The target is an MpsC domain-containing protein of the Na+-translocating membrane potential-generating system, from Peptoniphilus.

Target sequence, possibly a single domain of the protein: MNSIIKKEEIKAREISDELMYYFFSENIHTFSIYVTFYEDHFIISARGKTKTPPKSVDDLMFIMNSKRMSEVEDYYDGILGFGHTGSDYNILGTLIDEASVTFEDEILNFVIRRNF

Starting nanobody, numbered sequentially along the chain: QVQLVESGGGSVQAGGSLRLSCAASGQALSTLAGGWFRQAPGKEREGVAALSARLDVTYYADSVKGRFTVSLDNAKNTVYLQMNSLKPEDTALYYCAASDRKAVSFSGLRGYDYWGQGTQVTVSA

Predicted starting complex, target first:
Amino acid sequence: MNSIIKKEEIKAREISDELMYYFFSENIHTFSIYVTFYEDHFIISARGKTKTPPKSVDDLMFIMNSKRMSEVEDYYDGILGFGHTGSDYNILGTLIDEASVTFEDEILNFVIRRNF
Amino acid sequence: QVQLVESGGGSVQAGGSLRLSCAASGQALSTLAGGWFRQAPGKEREGVAALSARLDVTYYADSVKGRFTVSLDNAKNTVYLQMNSLKPEDTALYYCAASDRKAVSFSGLRGYDYWGQGTQVTVSA
């Protein structure tokens, strides 16, 4: 359990960095990222203030729907910002199990789940 | 391979209540995102309420907040829509929908691949 939690803390940081990168890429500079660890998964809720939903949300949703690939997850460990020359969000789908997106009251909200 | 069957629709006076049911077969609803949509004559289909147990998320359209409640019964593999304080503008054909995609938009129609046939709700003044 301890080694699994430490590994998953790294993944939570990687996912949070990707979400922060997304917000900045859309000129969203008011946001929060809220992370909760449970016994066998964690949830990240990321909320950004914007007047209208960015069109790029569809591209992010497509990426998040890509298959989680546990065989390559550890390759990216500790490499913050490694794939961000351009609009590269492809690591996010390999790290997560489920996500939802909601836009309401000028808040873009992502909820993300990763199982250990 | 998910099949969805709605029931519980009918006619009711304004201020009344109805509970819609959506029984699923083929896959457990606890592993899906599930929701309710509606379409009034001559209008576009719109989202009403949705949930994901795995994400611990519920969503309600602004027009129904505080009046409608979505819930899941895992033992019966059934999602419910409890509709209270019904208004004539709630009159519509109500659809149950589900998604087995990793990522889904709760405020939009995209990503829901499984749909029921619909159940009519009519609210008279």

Every structure and binding effect described here was predicted by computation, and none was measured.

The first candidate, Tyr59Arg/Ala103Met/Ser105Trp, was expected to hurt binding relative to the starting nanobody. In CDR2, Tyr59 had rested against target Thr102. In CDR3, Ala103 had nestled among target Met61, Met64 and Ala99, while Ser105 only grazed Met61 and Val101. The mutant could not be placed reliably. Two larger side chains may have crowded this hydrophobic patch, but the change at 59 could also have been responsible. The starting design remained the incumbent.

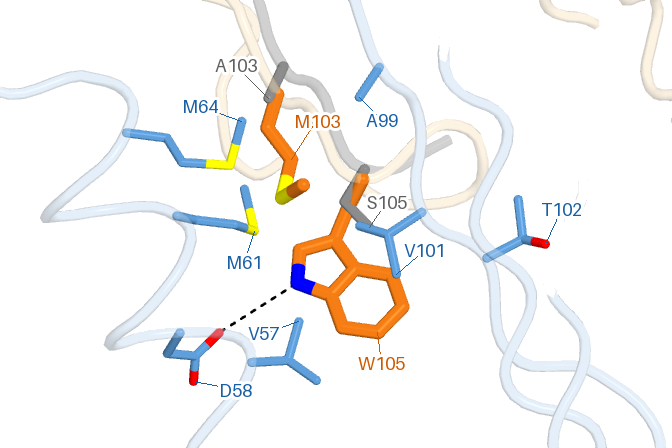
Ala103Met and Ser105Trp near target Met61, Met64, Ala99 and Val101, with old side chains in gray, new ones in orange and target residues in blue. Dashes in these pictures mark polar contacts in a single prediction; only those that persist from model to model count as bonds in the text.

Arg54Gly/Arg110Lys was expected to help, and became the incumbent. Arg54 of CDR2 had formed a salt bridge with target Glu98, but had also pressed against the like charge of target Arg113. Glycine gave up both interactions and kept the backbone hydrogen bond to Arg113. In CDR3, Lys110 preserved the salt bridge to target Asp58. Relief of repulsion may have outweighed the lost ion pair, although the two mutations were not separated.

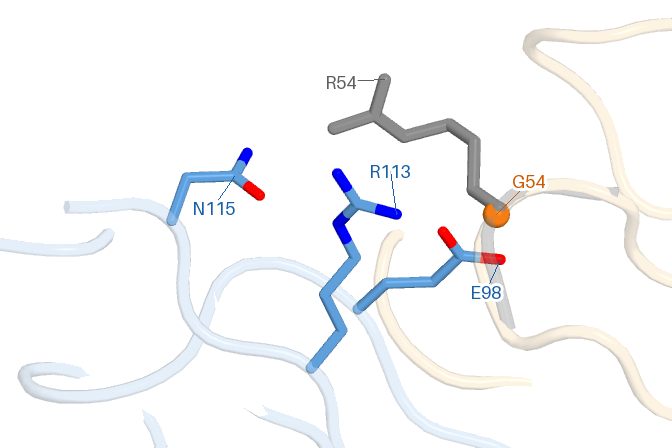
Arg54Gly beside target Glu98, Arg113 and Asn115.

Val57Asn/Arg101Ser was expected to make little difference, and was not kept. At binder position 57 in CDR2, a nonpolar contact with target Val111 gave way to a hydrogen bond with target Ser100. In CDR3, arginine and serine at 101 both only brushed target Asn65. Elsewhere, binder Ala103 lost its packing against target Met61, and binder Phe106 against target Thr102. The new hydrogen bond may have roughly offset these losses.

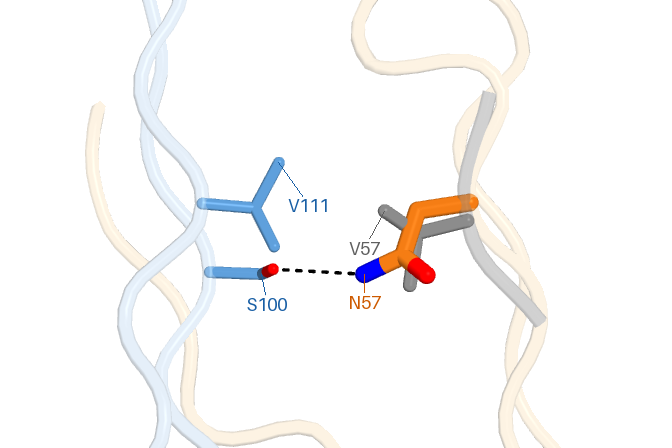
Val57Asn next to target Ser100 and Val111.

On its own, Phe106Leu was expected to hurt badly. The CDR3 phenylalanine had lain over target Ser100 and Thr102 while its backbone paired with target Val101. With leucine, no dependable complex emerged. Leucine offers the same backbone groups but covers less surface, so the ring may have been steadying the loop in the incumbent's particular surroundings.

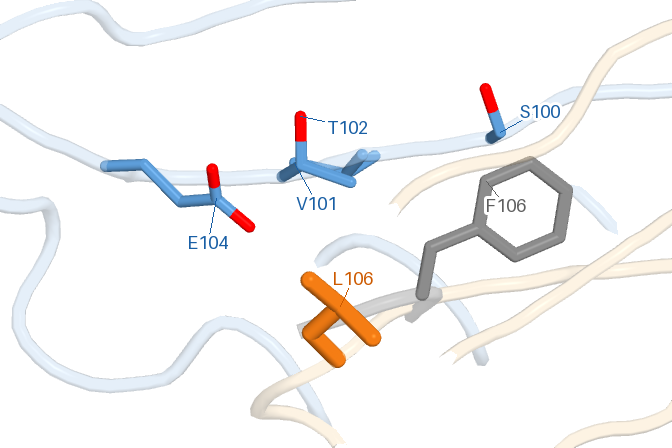
Phe106Leu alongside target Ser100, Val101 and Thr102.

Leu55His/Ser107Leu was expected to hurt. Leu55 of CDR2 had spanned two target strands, touching Glu98, Ala99 and Ser100 on one and Val111, Ile112 and Arg113 on the other. Ser107 of CDR3 had hydrogen-bonded to the backbone of target Phe103. The mutant's position on the target was uncertain. A polar ring in place of the well-packed leucine was a plausible cause, though added bulk at 107 could have contributed.

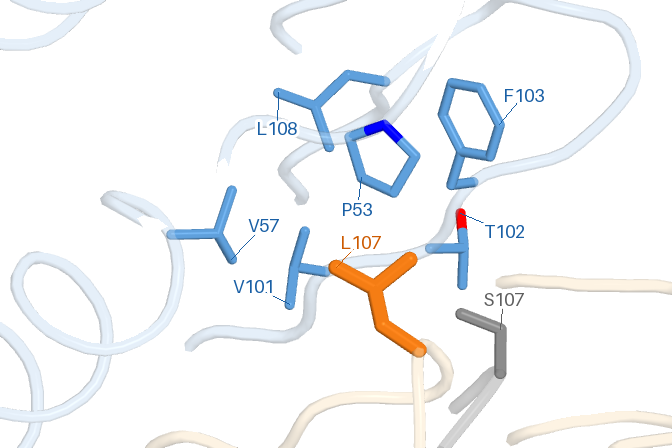
Ser107Leu near target Val101, Thr102 and Phe103.

The single mutation Gly54Tyr was expected to hurt. The binder's glycine had contributed a backbone hydrogen bond to target Arg113, and the tyrosine variant had no well-defined binding mode. Size alone was an unlikely explanation, since arginine had fitted here. A rigid aromatic ring may have been harder to accommodate than a flexible chain.

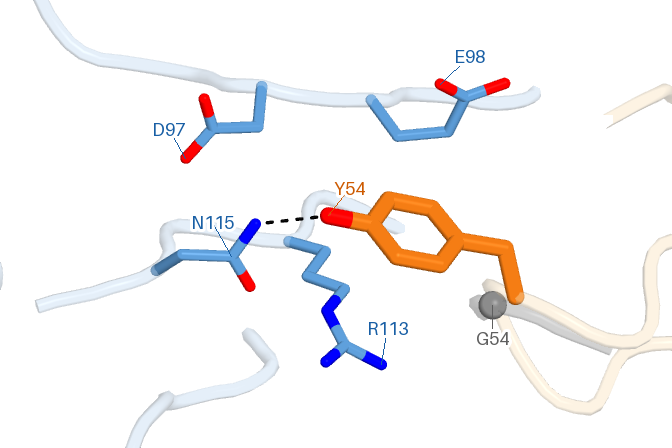
Gly54Tyr near target Asp97, Glu98 and Arg113.

For Gly54His/Leu55Ser/Lys102Asp, the expectation was that binding would be hurt severely. Lys102 of CDR3 had packed against target Met64, Asn65, Ile96 and Asp97, and reached the backbone of Ser66, Gly93 and Ile96 with hydrogen bonds. A lysine ammonium group suits such a gathering of carbonyl oxygens, whereas aspartate is shorter and oppositely charged. The candidate also put a ring at binder position 54 and removed most of the Leu55 side chain. It gave no credible complex, and any of the three could have contributed.

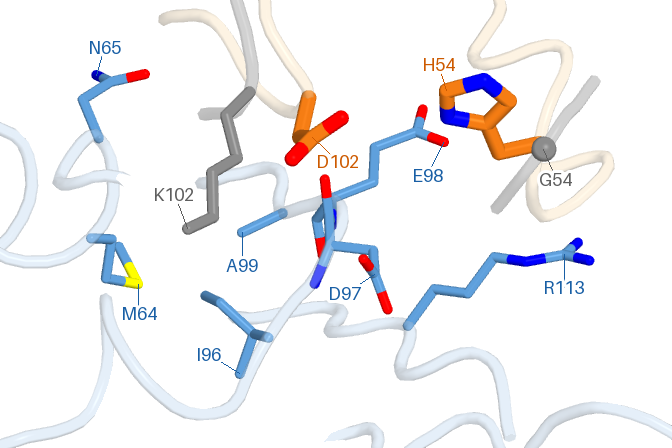
Lys102Asp and Gly54His, laid onto the earlier design's pose, with target Met64, Asn65, Ile96, Asp97, Glu98 and Arg113.

Gly54Val/Ala103Val/Val104Ala was expected to hurt greatly. Binder Ala103 had sat against target Met61, Met64 and Ala99, with its backbone bonded to Asn65, and binder Val104 had paired backbone to backbone with target Ala99 and Val101. The mutant could not be docked with confidence. A branched side chain may have fitted poorly at 54 or 103, and alanine at 104 favors an extended strand less than valine does. These possibilities could not be told apart.

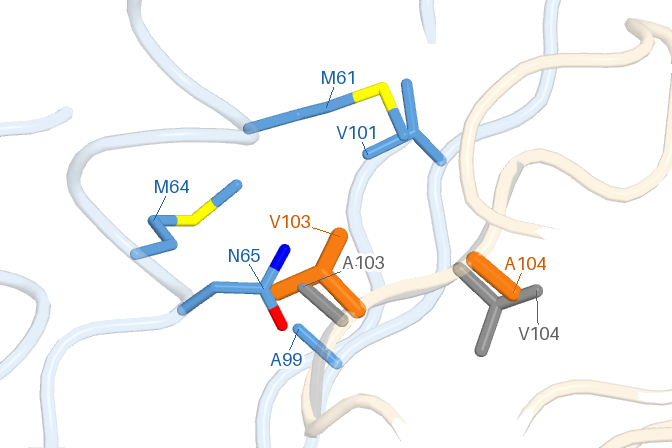
Ala103Val and Val104Ala among target Met61, Met64, Asn65, Ala99 and Val101.

Ser107Asp was expected neither to help nor to hurt, and the incumbent stayed. Like the binder's serine, aspartate hydrogen-bonded to the backbone of target Phe103. This CDR3 position apparently tolerated a negative charge without profiting from it.

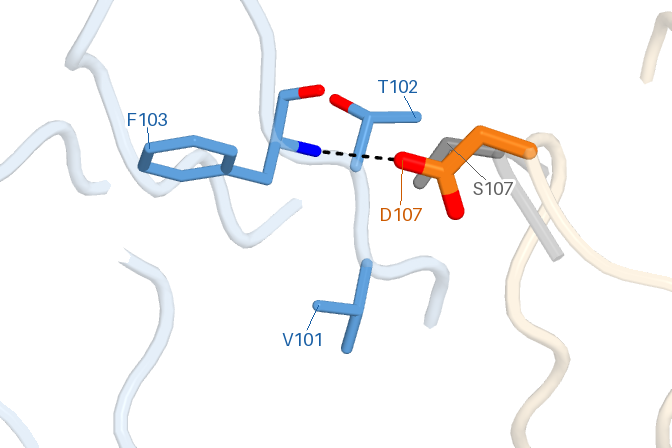
Ser107Asp beside target Val101, Thr102 and Phe103.

Lys102Pro/Lys110Leu was expected to hurt heavily. Proline could not reproduce the reach of binder Lys102 toward target Ser66, Gly93 and Ile96, and it lacks the amide hydrogen used in strand pairing, here with target Ala99. Leucine at binder position 110 could not form the salt bridge to target Asp58. No reliable placement was found. The richer network at 102 made proline the likelier cause, though this was not isolated.

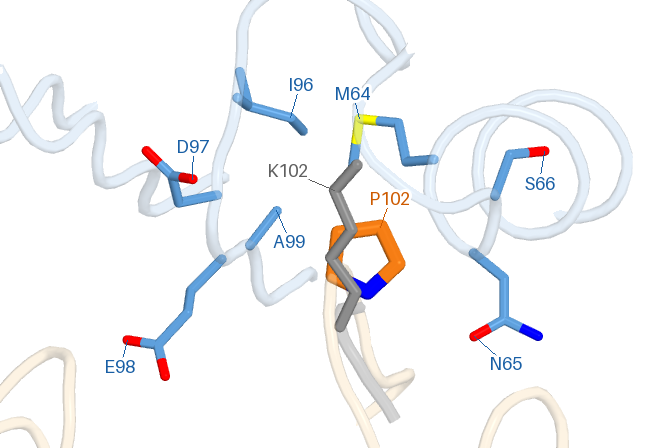
Lys102Pro amid target Met64, Asn65, Ser66, Ile96, Asp97 and Ala99.

Leu55Asn alone was expected to hurt binding a great deal. The binder's leucine had covered target Val111 and neighboring parts of both strands, and the asparagine variant had no convincing pose. The two side chains are similar in size and branch at the same atom, so the loss pointed to polarity: burying an amide costs hydrogen bonds to water that this surface probably could not replace.

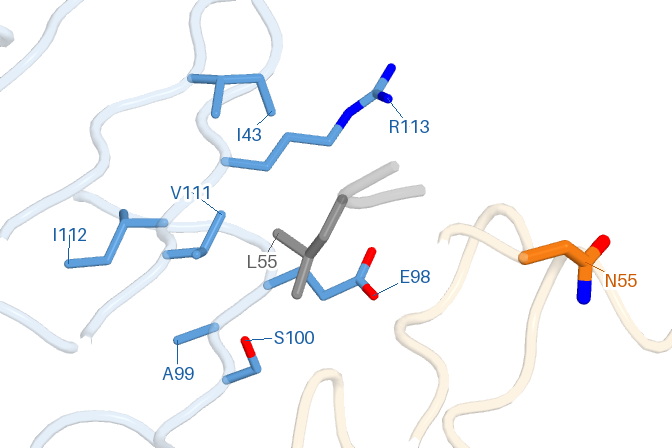
Leu55Asn, laid onto the earlier design's pose, over target Glu98, Ser100, Val111 and Arg113.

Val104Thr was expected to leave binding about where it was, and was not adopted. Threonine kept the binder's backbone hydrogen bonds to target Ala99 and Val101. Both residues are beta-branched and suit a strand, so added polarity seemed to matter little where the main chain made the contacts.

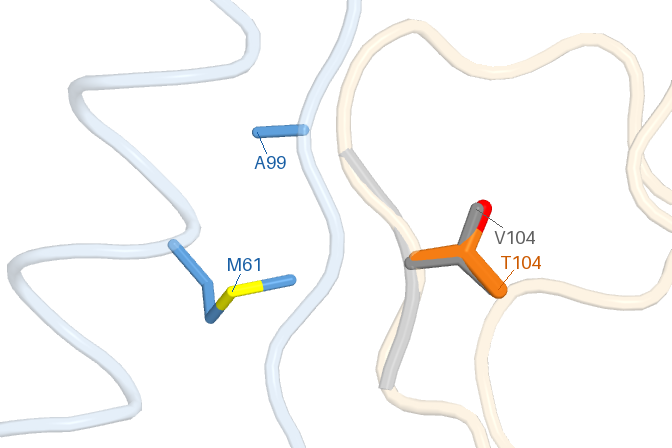
Val104Thr near target Met61 and Ala99.

No real change was expected from Ser107Thr, which was also set aside. The binder's threonine lost the hydrogen bond to the backbone of target Phe103 and made no lasting contact in its place. That bond therefore seemed to contribute little.

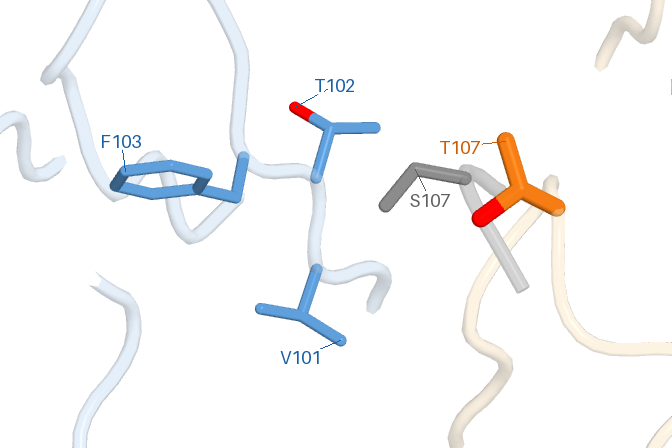
Ser107Thr next to target Val101, Thr102 and Phe103.

Gly111Ser was expected to help, and was carried forward in the new incumbent. Neither residue at this CDR3 position touched the target consistently. The model even lost the bond from binder Ser107 to target Phe103 and the salt bridge from binder Lys110 to target Asp58, so the contacts did not explain the gain. Serine may have restricted the loop's flexibility.

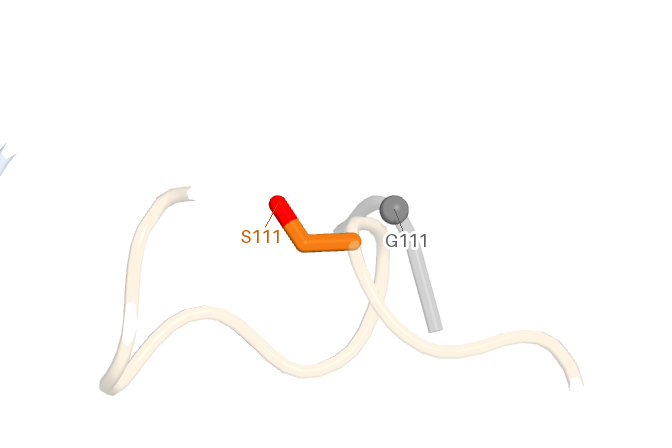
Gly111Ser, with no target residue close enough to be drawn.

Ser105Leu/Phe106Leu/Gly108Ser was expected to help greatly, and replaced the incumbent. Where binder Ser105 had only skimmed target Met61 and Val101, leucine packed against both. Binder Leu106 kept the backbone pairing with target Val101 and the contact with Thr102 but no longer covered Ser100, and binder Ser108 made no persistent contact. CDR2 adjusted too: Ser52 moved its hydrogen bond from target Glu98 to Ser100, Val57 gained packing on Ser100, and Gly54 lost its bond to target Arg113. In the framework, Tyr60 gained a backbone hydrogen bond to target Glu104, and Asp62 was no longer close to that like charge.

Filling the hydrophobic patch at 105 was the most visible explanation, but no mutation could be credited alone. Phe106Leu had been expected to hurt badly by itself, so its effect appeared to depend on the rest of the loop.

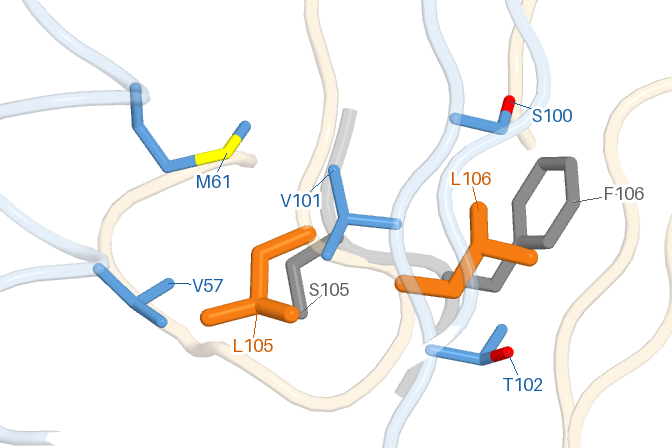
Phe106Leu and Ser105Leu against target Met61, Ser100, Val101 and Thr102.

Ser52Thr/Leu55Ile/Lys102His was expected to hurt sharply, and the incumbent stood. Binder Ser52 had bonded to target Ser100, with binder Leu55 packed nearby, and both replacements added a branch next to the backbone. Histidine at binder position 102 was shorter than lysine and probably uncharged, a poor match for the carbonyls of target Ser66, Gly93 and Ile96. The complex could not be modelled reliably, and the mutations' shares remained unknown.

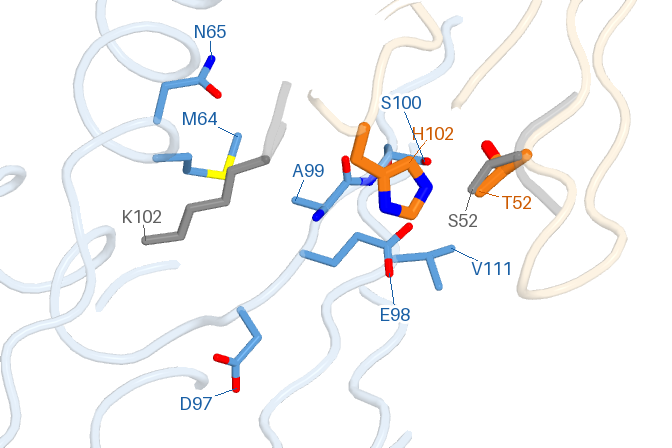
Lys102His and Ser52Thr, laid onto the earlier design's pose, with target Met64, Asn65, Asp97, Glu98, Ala99 and Ser100.

The best design overall carried Arg54Gly/Ser105Leu/Phe106Leu/Gly108Ser/Arg110Lys/Gly111Ser. It was predicted to bind far better than the start, through a confidently modelled interface in which binder Lys110 again paired with target Asp58.

Its sequence: QVQLVESGGGSVQAGGSLRLSCAASGQALSTLAGGWFRQAPGKEREGVAALSAGLDVTYYADSVKGRFTVSLDNAKNTVYLQMNSLKPEDTALYYCAASDRKAVLLSSLKSYDYWGQGTQVTVSA

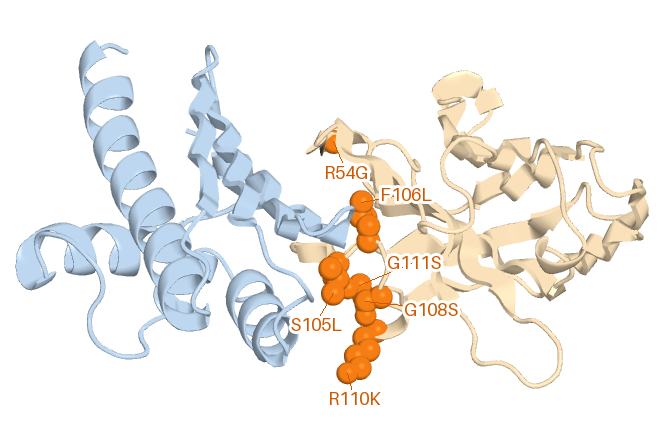
The whole final complex, with the target in pale blue, the binder in pale orange and side chains that differ from the start as orange spheres.

The predictions favored a binder whose CDR3 paired with the target strand at Ala99 and Val101, through the backbone of positions 102, 104 and 106. Along that loop they favored lysine at 102 to reach the target's backbone carbonyls, a small alanine at 103 against target Met64, and valine or threonine at 104. Leucine at 105 covered target Met61 and Val101 in the best design, and leucine at 106 was favored only in the company of Leu105, Ser108 and Ser111. In CDR2, the models preferred leucine at 55 over target Val111, with glycine beside it at 54. Serine at binder position 111 was expected to help without touching the target, while 107 accepted serine, aspartate or threonine.

The clearest things to avoid, according to the predictions, were a polar side chain such as asparagine at 55, tyrosine at 54, and Phe106Leu unaccompanied. Every candidate that replaced Lys102 or enlarged Ala103 was also expected to hurt, although each carried other mutations as well.